A tyrosine on a helix of the target, a DUF3368 domain-containing protein from a Candidatus Bathyarchaeota archaeon, offered a binder both an aromatic ring to lie against and a hydroxyl group for hydrogen bonding. The starting design was a helical minibinder of 76 residues. All structures and binding outcomes described here were predicted from computer models, and none was measured.

Target sequence: MPKPLVFDSTPLIYLTRSSLAEFLKEIIQPKFTTASVFEEVVREGKRKRAPESSLLETLFEKEIIKVHTISNKGYLKYVKEMASLNEMQPLHEAEAEVLCLTKELNGVAVADDNVARSVARILGMELHGTGYILGKIYATAKIDKEKLVEKVKEMRDGGWYVWAEDYLKIIDYLKNL

Starting design: QSPLSYPELQARQARLIEMIQRTFWAINDGDGDDDDDDDDDAAALAARRRRLNAKLGTLIRKLRTTRQQMRAKRNQ

Folding the sequences together gives this model.
């Protein structure tokens, strides 16, 4: 059985802003997120009048992405302790919860944060960024890869923060699909 | 100040990360890493979980110390 995908907020926001989130239903892996991510992207998003919030709510209503509550919060302490090894950049609570849910479901974390990637590496947890989801969308939907490259450029221009090296790797990956 | 060289500290870090991974993934519930202790007894299961959590905390602290020592060697 394919491992479930556990989404942080950033991939969901930018996939939705780029009109790509509708293709998530075509990805075979079960898709989950935490209550904290749901609160952020739907409830807080509506309060802030974020344009993607209503579309994201629809994904949850149709159960394309399901909300799970972490059952063992004991892991949260250790995820945060691992993140604190980076003195300058703490891991936010919501991101730590995504990693904990990923462990509980034995899944794959989907997050773009470099501290989260570092923690996942130390823990031996599979973690991929938004580019991984873009590759899956390309494989299942009939979207041409030049269009996907354009969408990634739009994401970057719209505030999607990744290191320049990581951005270039994503662009290169998409061009060689 | 650590008596270990930078390469020796790197090797310690790698071992600590491996041990952290094994411990972290063993904590989940009846995966059998400590079979001689307990899966028939709720108290024994709780004791195993407490031992593994304490071990994980110790390993993380050791990793923090090792990384601090590596930074100190780089600044020399």
């Amino acid at each position: 059985m394919p491992k479930p995908l556990v989404f942080d907020s950033t991939p969901l926001i930018y996939l939705t802003r780029s009109s790509l989130a509708e293709f998530l239903k075509e990805i075979i892996q079960p898709k989950f997120t935490t209550a904290s991510v749901f609160e952020e992207v739907v409830r807080e998003g509506k309060r802030k009048r974020a344009p993607e919030s209503s579309l994201l709510e629809t994904l949850f209503e149709k159960e394309i992405i399901k909300v799970h509550t972490i059952s063992n919060k004991g892991y949260l302490k250790y995820v945060k302790e691992m993140a604190s090894l980076n003195e300058m950049q703490p891991l936010h609570e919501a991101e730590a919860e995504v990693l904990c849910l990923t462990k509980e479901l034995n899944g794959v974390a989907v997050a773009d944060d470099n501290v989260a990637r570092s923690v996942a590496r130390i823990l031996g947890m599979e973690l991929h960024g938004t580019g991984y989801i873009l590759g899956k969308i390309y494989a299942t939907a009939k979207i041409d890869k030049e269009k996907l490259v354009e969408k990634v450029k739009e994401m970057r221009d719209g505030g999607w923060y990744v290191w320049a090296e990581d951005y270039l790797k994503i662009i290169d990956y998409l061009k060689n699909l | 100040q650590s008596p270990l060289s930078y390469p020796e500290l790197q090797a310690r870090q790698a071992r600590l990360i491996e041990m952290i991974q094994r411990t972290f993934w063993a904590i989940n519930d009846g995966d059998g890493d400590d079979d001689d202790d307990d899966d028939d007894d709720a108290a024994a299961l709780a004791a195993r979980r407490r031992r593994l959590n304490a071990k994980l905390g110790t390993l993380i602290r050791k990793l923090r110390t090792t990384r601090q020592q590596m930074r100190a060697k780089r600044n020399q």

That tyrosine, Tyr78, was touched by Asn53, Leu56 and Ile60 of the binder's third helix, which continued past the target's Leu85 to a salt bridge with Glu87. The binder's first helix covered the target's Tyr75, Lys103 and the stretch from Arg121 to Met125. Each variant was made from the working design, the best one so far, and compared with it. Substitutions always refer to the binder.

## Positions 24, 27 and 57

After F24W/I27L/G57D, the binder showed a large loss in predicted affinity. Phe24 had rested against the target's Lys103, Leu123 and Met125, Ile27 had touched Tyr75, and Gly57 had just grazed Tyr78. The variant could not be placed reliably on the target. An aspartate may have crowded the tyrosine where glycine left room, but the three effects could not be separated.

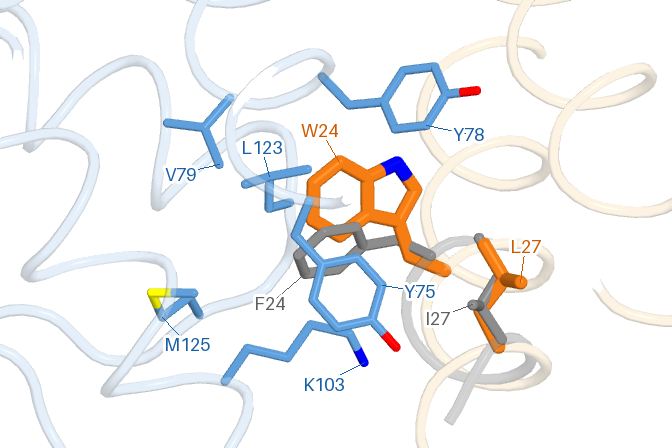
F24W and I27L overlaid on the earlier pose near Tyr75, Lys103, Leu123 and Met125, with old side chains gray, new ones orange and target residues blue. Each close-up shows one of several predicted models, with close polar atoms joined by dashes; some don't hold up in repeat predictions, and the text doesn't count them.

## Leucine at 21

Next to the working design, the Q21L variant was predicted to bind far worse. Gln21 had hydrogen-bonded to the target backbone at Arg121 and Ile122 while lying against Ile122, Leu123 and Gly124. Leucine has no polar group to make such bonds, which may be why no dependable binding mode emerged.

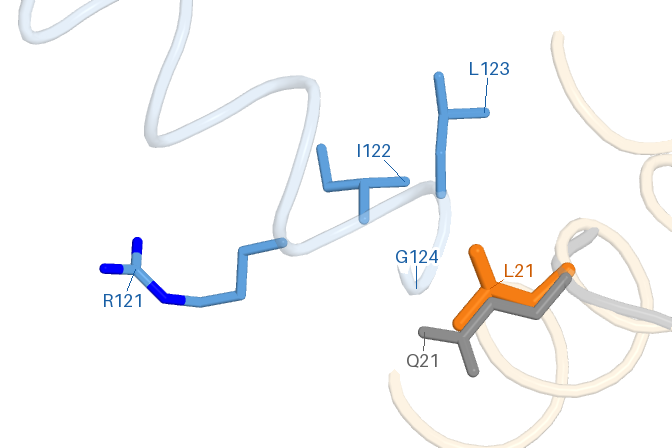
Q21L overlaid on the earlier pose, beside target residues Arg121 to Gly124.

## Positions 19, 24 and 60

For M19Q/F24W/I60T, the computed verdict was greatly weakened binding, with no trustworthy model of the complex. Met19 had made no lasting contact, whereas Ile60 had sat against the target's Tyr78, Glu81 and Met82. The smaller, more polar threonine would probably cover that patch poorly, although the changes at 19 and 24 could also have contributed.

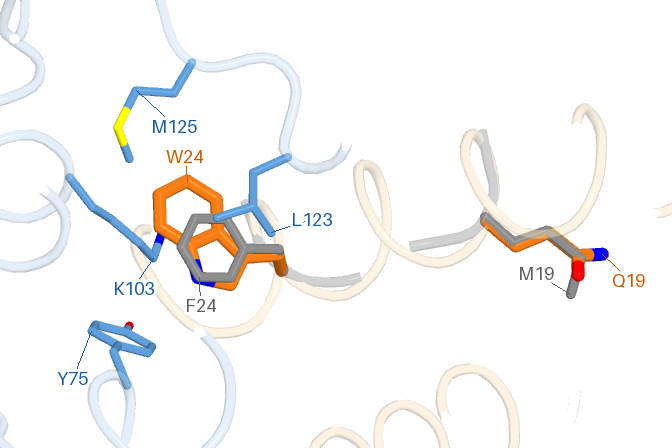
F24W and M19Q overlaid on the earlier pose, with the target's Tyr75, Lys103, Leu123 and Met125.

## Positions 21, 56 and 60

When Q21D/L56W/I60N was introduced, the prediction was severe impairment. The variant shortened and charged the residue that had bonded to the target backbone, put a bulky indole where Leu56 had met Tyr78, and replaced hydrophobic Ile60 with an amide. Any of these might explain why its placement was uncertain.

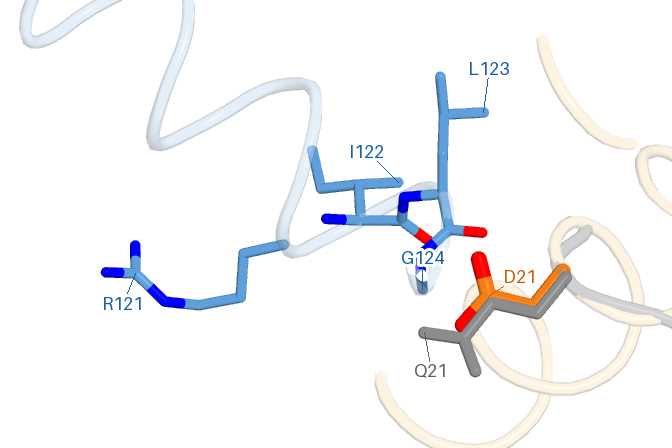
Q21D overlaid on the earlier pose, next to the target's Arg121, Ile122, Leu123 and Gly124.

## Asparagine at 21

The Q21N variant was expected to bind far worse, and it too lacked a reliable pose. Asparagine keeps the amide of glutamine on a side chain one methylene shorter. Bonding to the target backbone at Arg121 and Ile122 therefore seemed to require the right reach as well as the right chemical group.

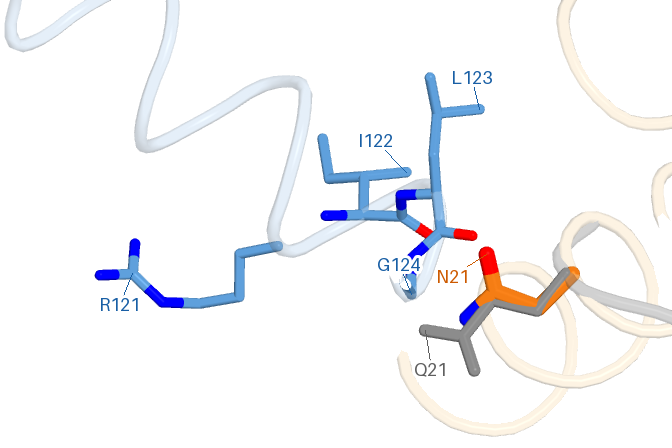
Q21N overlaid on the earlier pose, facing the target segment from Arg121 to Gly124.

## Lysine at 60

After I60K, the binder lost predicted affinity. It adopted a different pose, in which Lys60 left the target's Tyr78, Glu81 and Met82 and only brushed Asn176. Although Glu81 might have offered a salt bridge, the patch apparently preferred a branched hydrocarbon to a charge. The starting design remained the working design.

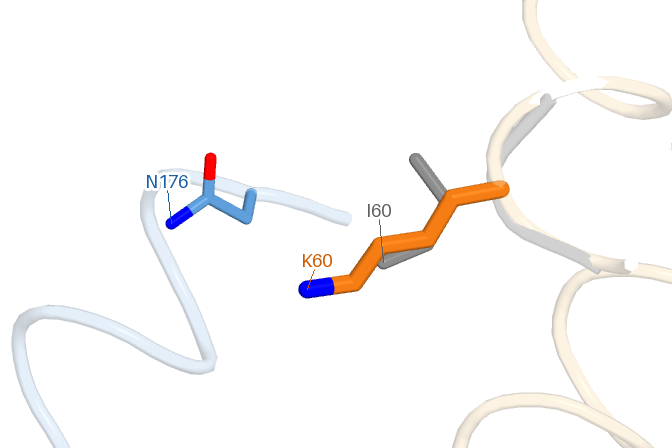
I60K near the target's Asn176, with the old binder overlaid on the new pose.

## Positions 24, 53 and 67

Compared with the working design, the F24W/N53H/R67F variant was predicted to bind better. Trp24 kept the contacts of phenylalanine, extended to the target's Tyr75 and Tyr78, and formed a backbone hydrogen bond with Lys103. His53 retained the packing and backbone hydrogen bond of asparagine at Tyr78 and added side-chain hydrogen bonding. Phe67 lay against Leu85 and Asn86, where arginine had scarcely reached Leu85. The binder's Trp25 also gained a bond to the backbone of Gly124.

No one substitution could be credited, but tryptophan at 24 was evidently acceptable in this company, despite its presence in two earlier losses. The variant became the working design.

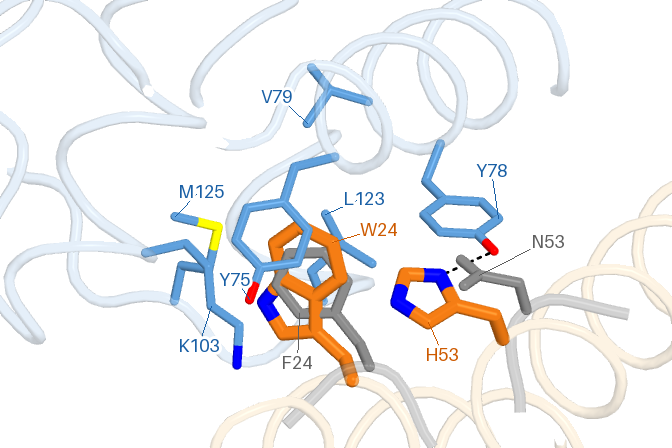
F24W and N53H among the target's Tyr75, Tyr78, Val79, Lys103, Leu123 and Met125.

## Serine at 67

For F67S, the computed result was much weaker binding, and the binder no longer had a well-defined position. Serine is too small and polar to replace a ring lying on the target's Leu85 and Asn86. This suggested that hydrophobic cover of Leu85 mattered to the working design.

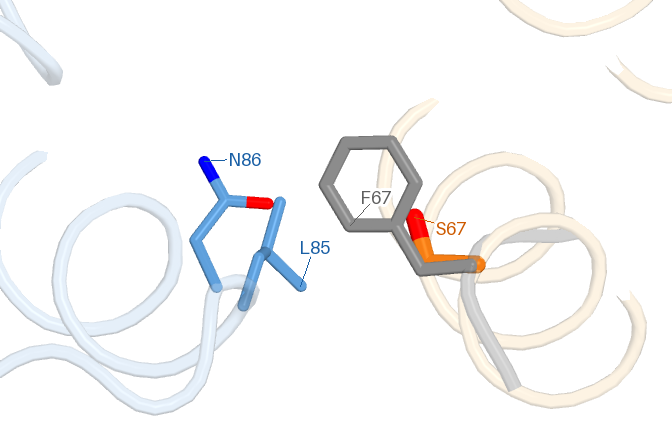
F67S overlaid on the earlier pose, beside the target's Leu85 and Asn86.

## Aspartate at 53

When H53D was introduced, the prediction was an improvement. Asp53 kept the backbone and side-chain hydrogen bonding to the target's Tyr78 but gave up packing against it. A carboxylate is a good acceptor for a tyrosine hydroxyl, so a stronger bond may have outweighed that loss, though the contacts alone did not explain the gain. H53D was carried forward.

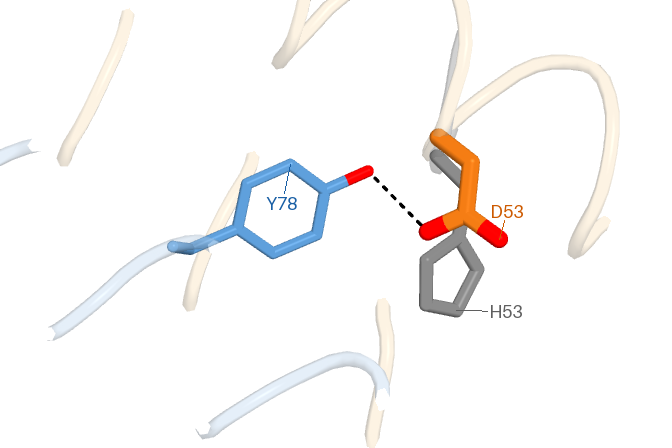
H53D beside the target's Tyr78.

## Positions 24, 49, 56 and 71

The W24I/R49L/L56F/R71K variant was expected to bind far worse, and its pose was uncertain. Isoleucine could hardly span the surface that Trp24 had covered, from the target's Tyr75 to Met125. Leu49 could not repeat the hydrogen bond from Arg49 to Asn72, Phe56 added bulk beside Tyr78, and Lys71 shortened the salt-bridge partner of Glu87. Loss of the indole was a plausible cause, but it was not tested alone.

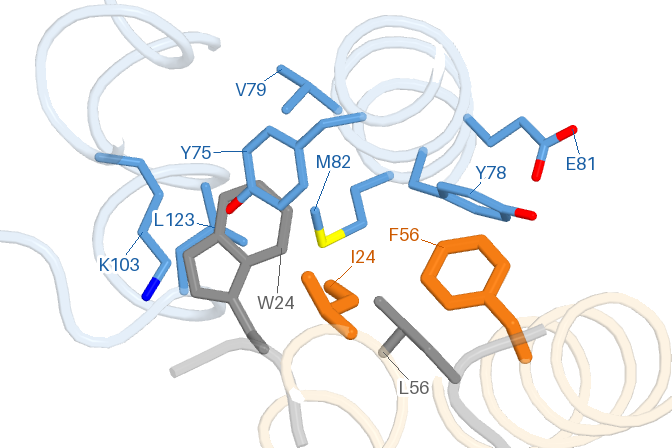
W24I and L56F with the target's Tyr75, Tyr78, Met82, Lys103 and Leu123.

## Positions 25, 27, 28 and 53

After W25N/I27L/N28G/D53F, the binder gained predicted affinity. Phe53 traded the side-chain hydrogen bonding of aspartate for packing against the target's Gly74, Tyr75 and Tyr78, while keeping the backbone bond to Tyr78. Leu27 stayed on Tyr75 and added a backbone hydrogen bond there. Gly28, like the asparagine before it, hardly met the target. Asn25 only skimmed Lys103, giving up the tryptophan's packing and its bonds to the backbone of Leu123 and Gly124.

Elsewhere, the binder's Ile20 and Leu63 gained contact with Ile122 and Ile60 with Glu81, while Trp24 lost Tyr78. Broader packing around the tyrosines and Ile122 may have more than repaid the loss of Trp25. All four substitutions entered the working design.

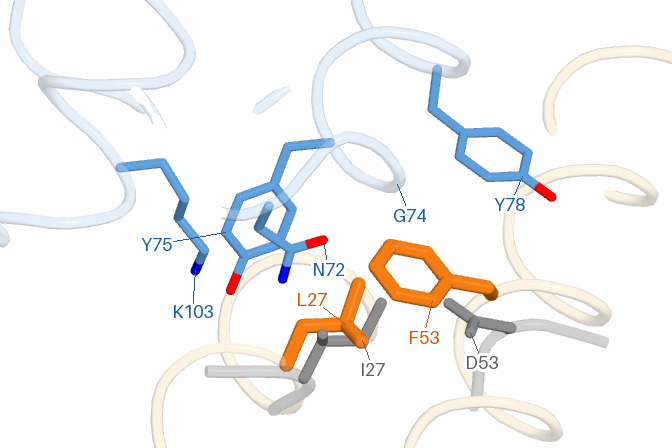
D53F and I27L near the target's Gly74, Tyr75, Tyr78 and Lys103.

## Positions 17, 49, 56 and 63

Next to the working design, the I17V/R49K/L56F/L63F variant was predicted to bind worse. Val17 largely withdrew from the target's Ile122, and Lys49 lost the faint contact of arginine with Tyr75. The new rings reached further, Phe56 to Leu123 and Phe63 to Met82, and Gln21 gained contact with Ile122. However, the binder's Ile20 lost Met82 and Ile122, and Phe67 lost Leu85. The added bulk may have displaced neighbors that already fitted well.

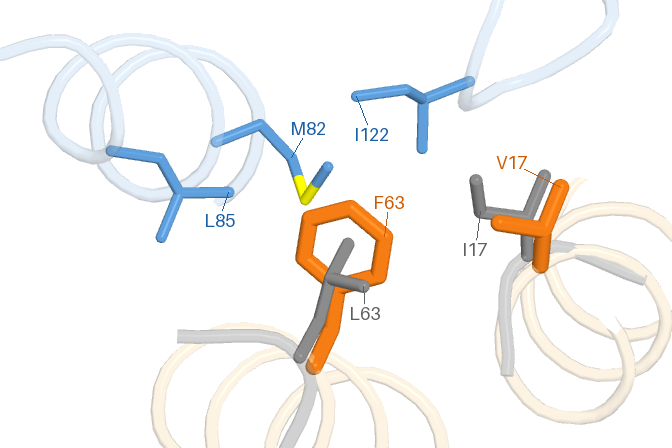
L63F and I17V with the target's Met82, Leu85 and Ile122.

## Positions 20, 27 and 53

For I20A/L27R/F53W, the computed verdict was greatly weakened binding, without a credible pose. Alanine removed most of the side chain that had touched the target's Met82 and Ile122, arginine brought a charge to Tyr75, and tryptophan enlarged the ring beside Gly74 and Tyr78. Each could have disturbed the hydrophobic fit, and their shares remained unknown.

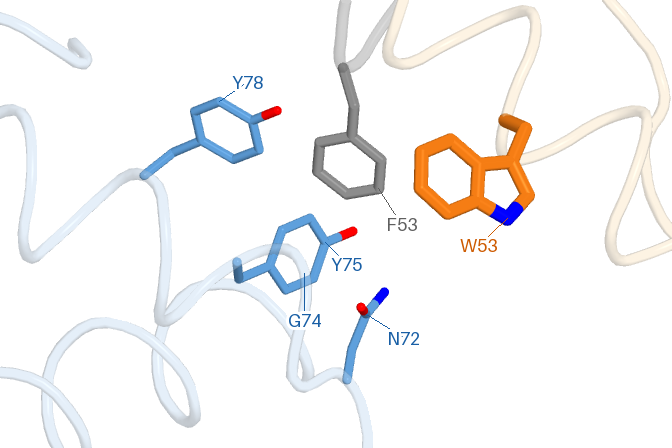
F53W overlaid on the earlier pose, near the target's Asn72, Gly74, Tyr75 and Tyr78.

## Positions 53, 63 and 64

When F53N/L63V/R64I was introduced, the prediction was impaired binding. Asn53 hydrogen-bonded to the target's Tyr78 and packed against it but left Gly74 and Tyr75. Val63 lost Ile122 and barely reached Leu85, while Ile64 stayed on Leu85 without the arginine's hydrogen bond to Ser84. Smaller shifts went both ways: Trp24 exchanged Val79 for Tyr78, and Gln21 gained Ile122 as Ile20 lost it. Together, the shorter side chains seemed to cover too little of the target.

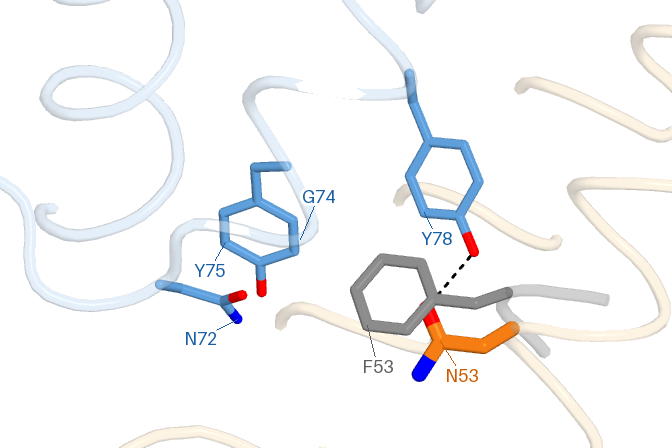
F53N beside the target's Asn72, Gly74, Tyr75 and Tyr78.

## Glutamate at 21

The Q21E variant was expected to bind worse. Glu21 still lay against the target's Leu123 and Gly124, but the hydrogen bonds to the backbone of Arg121 and Ile122 disappeared, as did the contact of the binder's Ile20 with Met82. Glutamate matches glutamine in length but lacks an NH₂ group to donate to backbone carbonyls. Taken with the leucine and asparagine results, this pointed to a need for both a donor and sufficient reach.

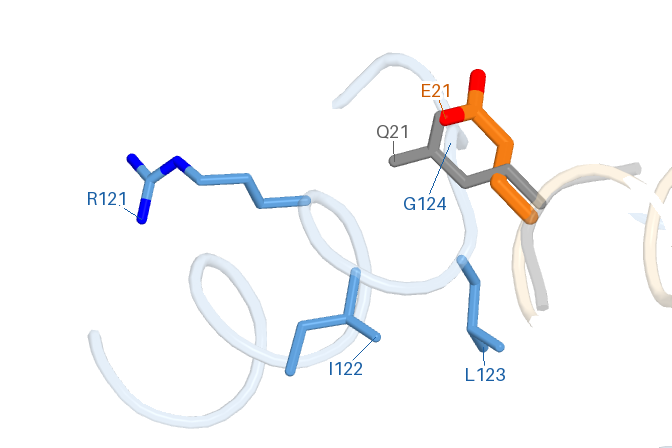
Q21E opposite the target's Arg121, Ile122, Leu123 and Gly124.

## Leucine at 67

After F67L, predicted affinity was about level with that of the working design. Leu67 packed against the target's Leu85 as phenylalanine had, and Gln21 picked up contact with Ile122. Given the earlier result with serine, the position appeared to need hydrophobic bulk but not necessarily a ring. Phe67 was retained.

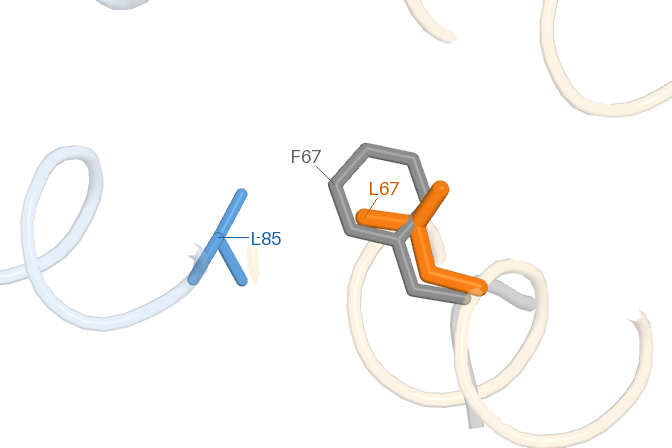
F67L next to the target's Leu85.

## What the predictions favored

The best design overall carried F24W/W25N/I27L/N28G/N53F/R67F relative to the start. It was predicted to bind far better than the starting design, and its interface was modelled with confidence.

Final design: QSPLSYPELQARQARLIEMIQRTWNALGDGDGDDDDDDDDDAAALAARRRRLFAKLGTLIRKLRTTFQQMRAKRNQ

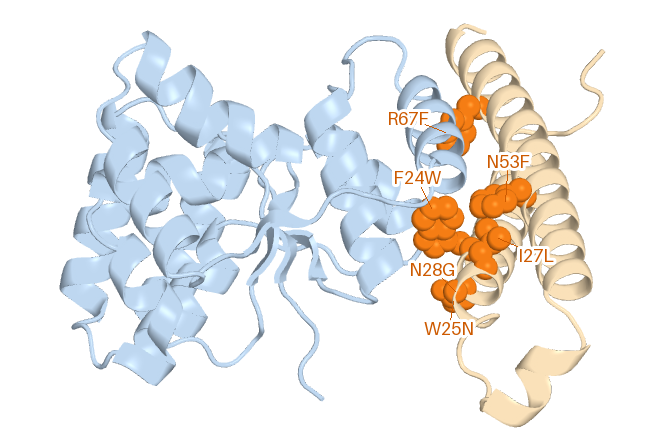
The final complex, with the target pale blue, the binder pale orange and side chains that differ from the start shown as orange spheres.

The predictions favored broad hydrophobic coverage of this target, held in register by precise hydrogen bonding. Single substitutions gave the firmest guidance: glutamine at binder position 21 for the backbone of Arg121 and Ile122, isoleucine rather than lysine at 60 for the patch around Tyr78 and Met82, and phenylalanine or leucine at 67 for Leu85.

Combined substitutions supported, less directly, tryptophan at 24 between the target's Tyr75 and Met125, leucine at 27 on Tyr75, and phenylalanine at 53 across Gly74, Tyr75 and Tyr78. Aspartate was also a useful partner for Tyr78 at 53, where it outperformed histidine. The binder's Ile17, Ile20, Leu56 and Leu63 supplied medium-sized aliphatic packing, while Arg64 and Arg71 met the target's Ser84 and Glu87 at the edge.

The models argued against shortening Gln21 or removing its donor, placing a charge at 60, and putting a small polar residue at 67. Variants that enlarged Leu56 or Leu63, or trimmed the hydrophobic side chains at 17, 20, 24, 60 or 63, also had lower predicted affinity, though always in combination with other changes.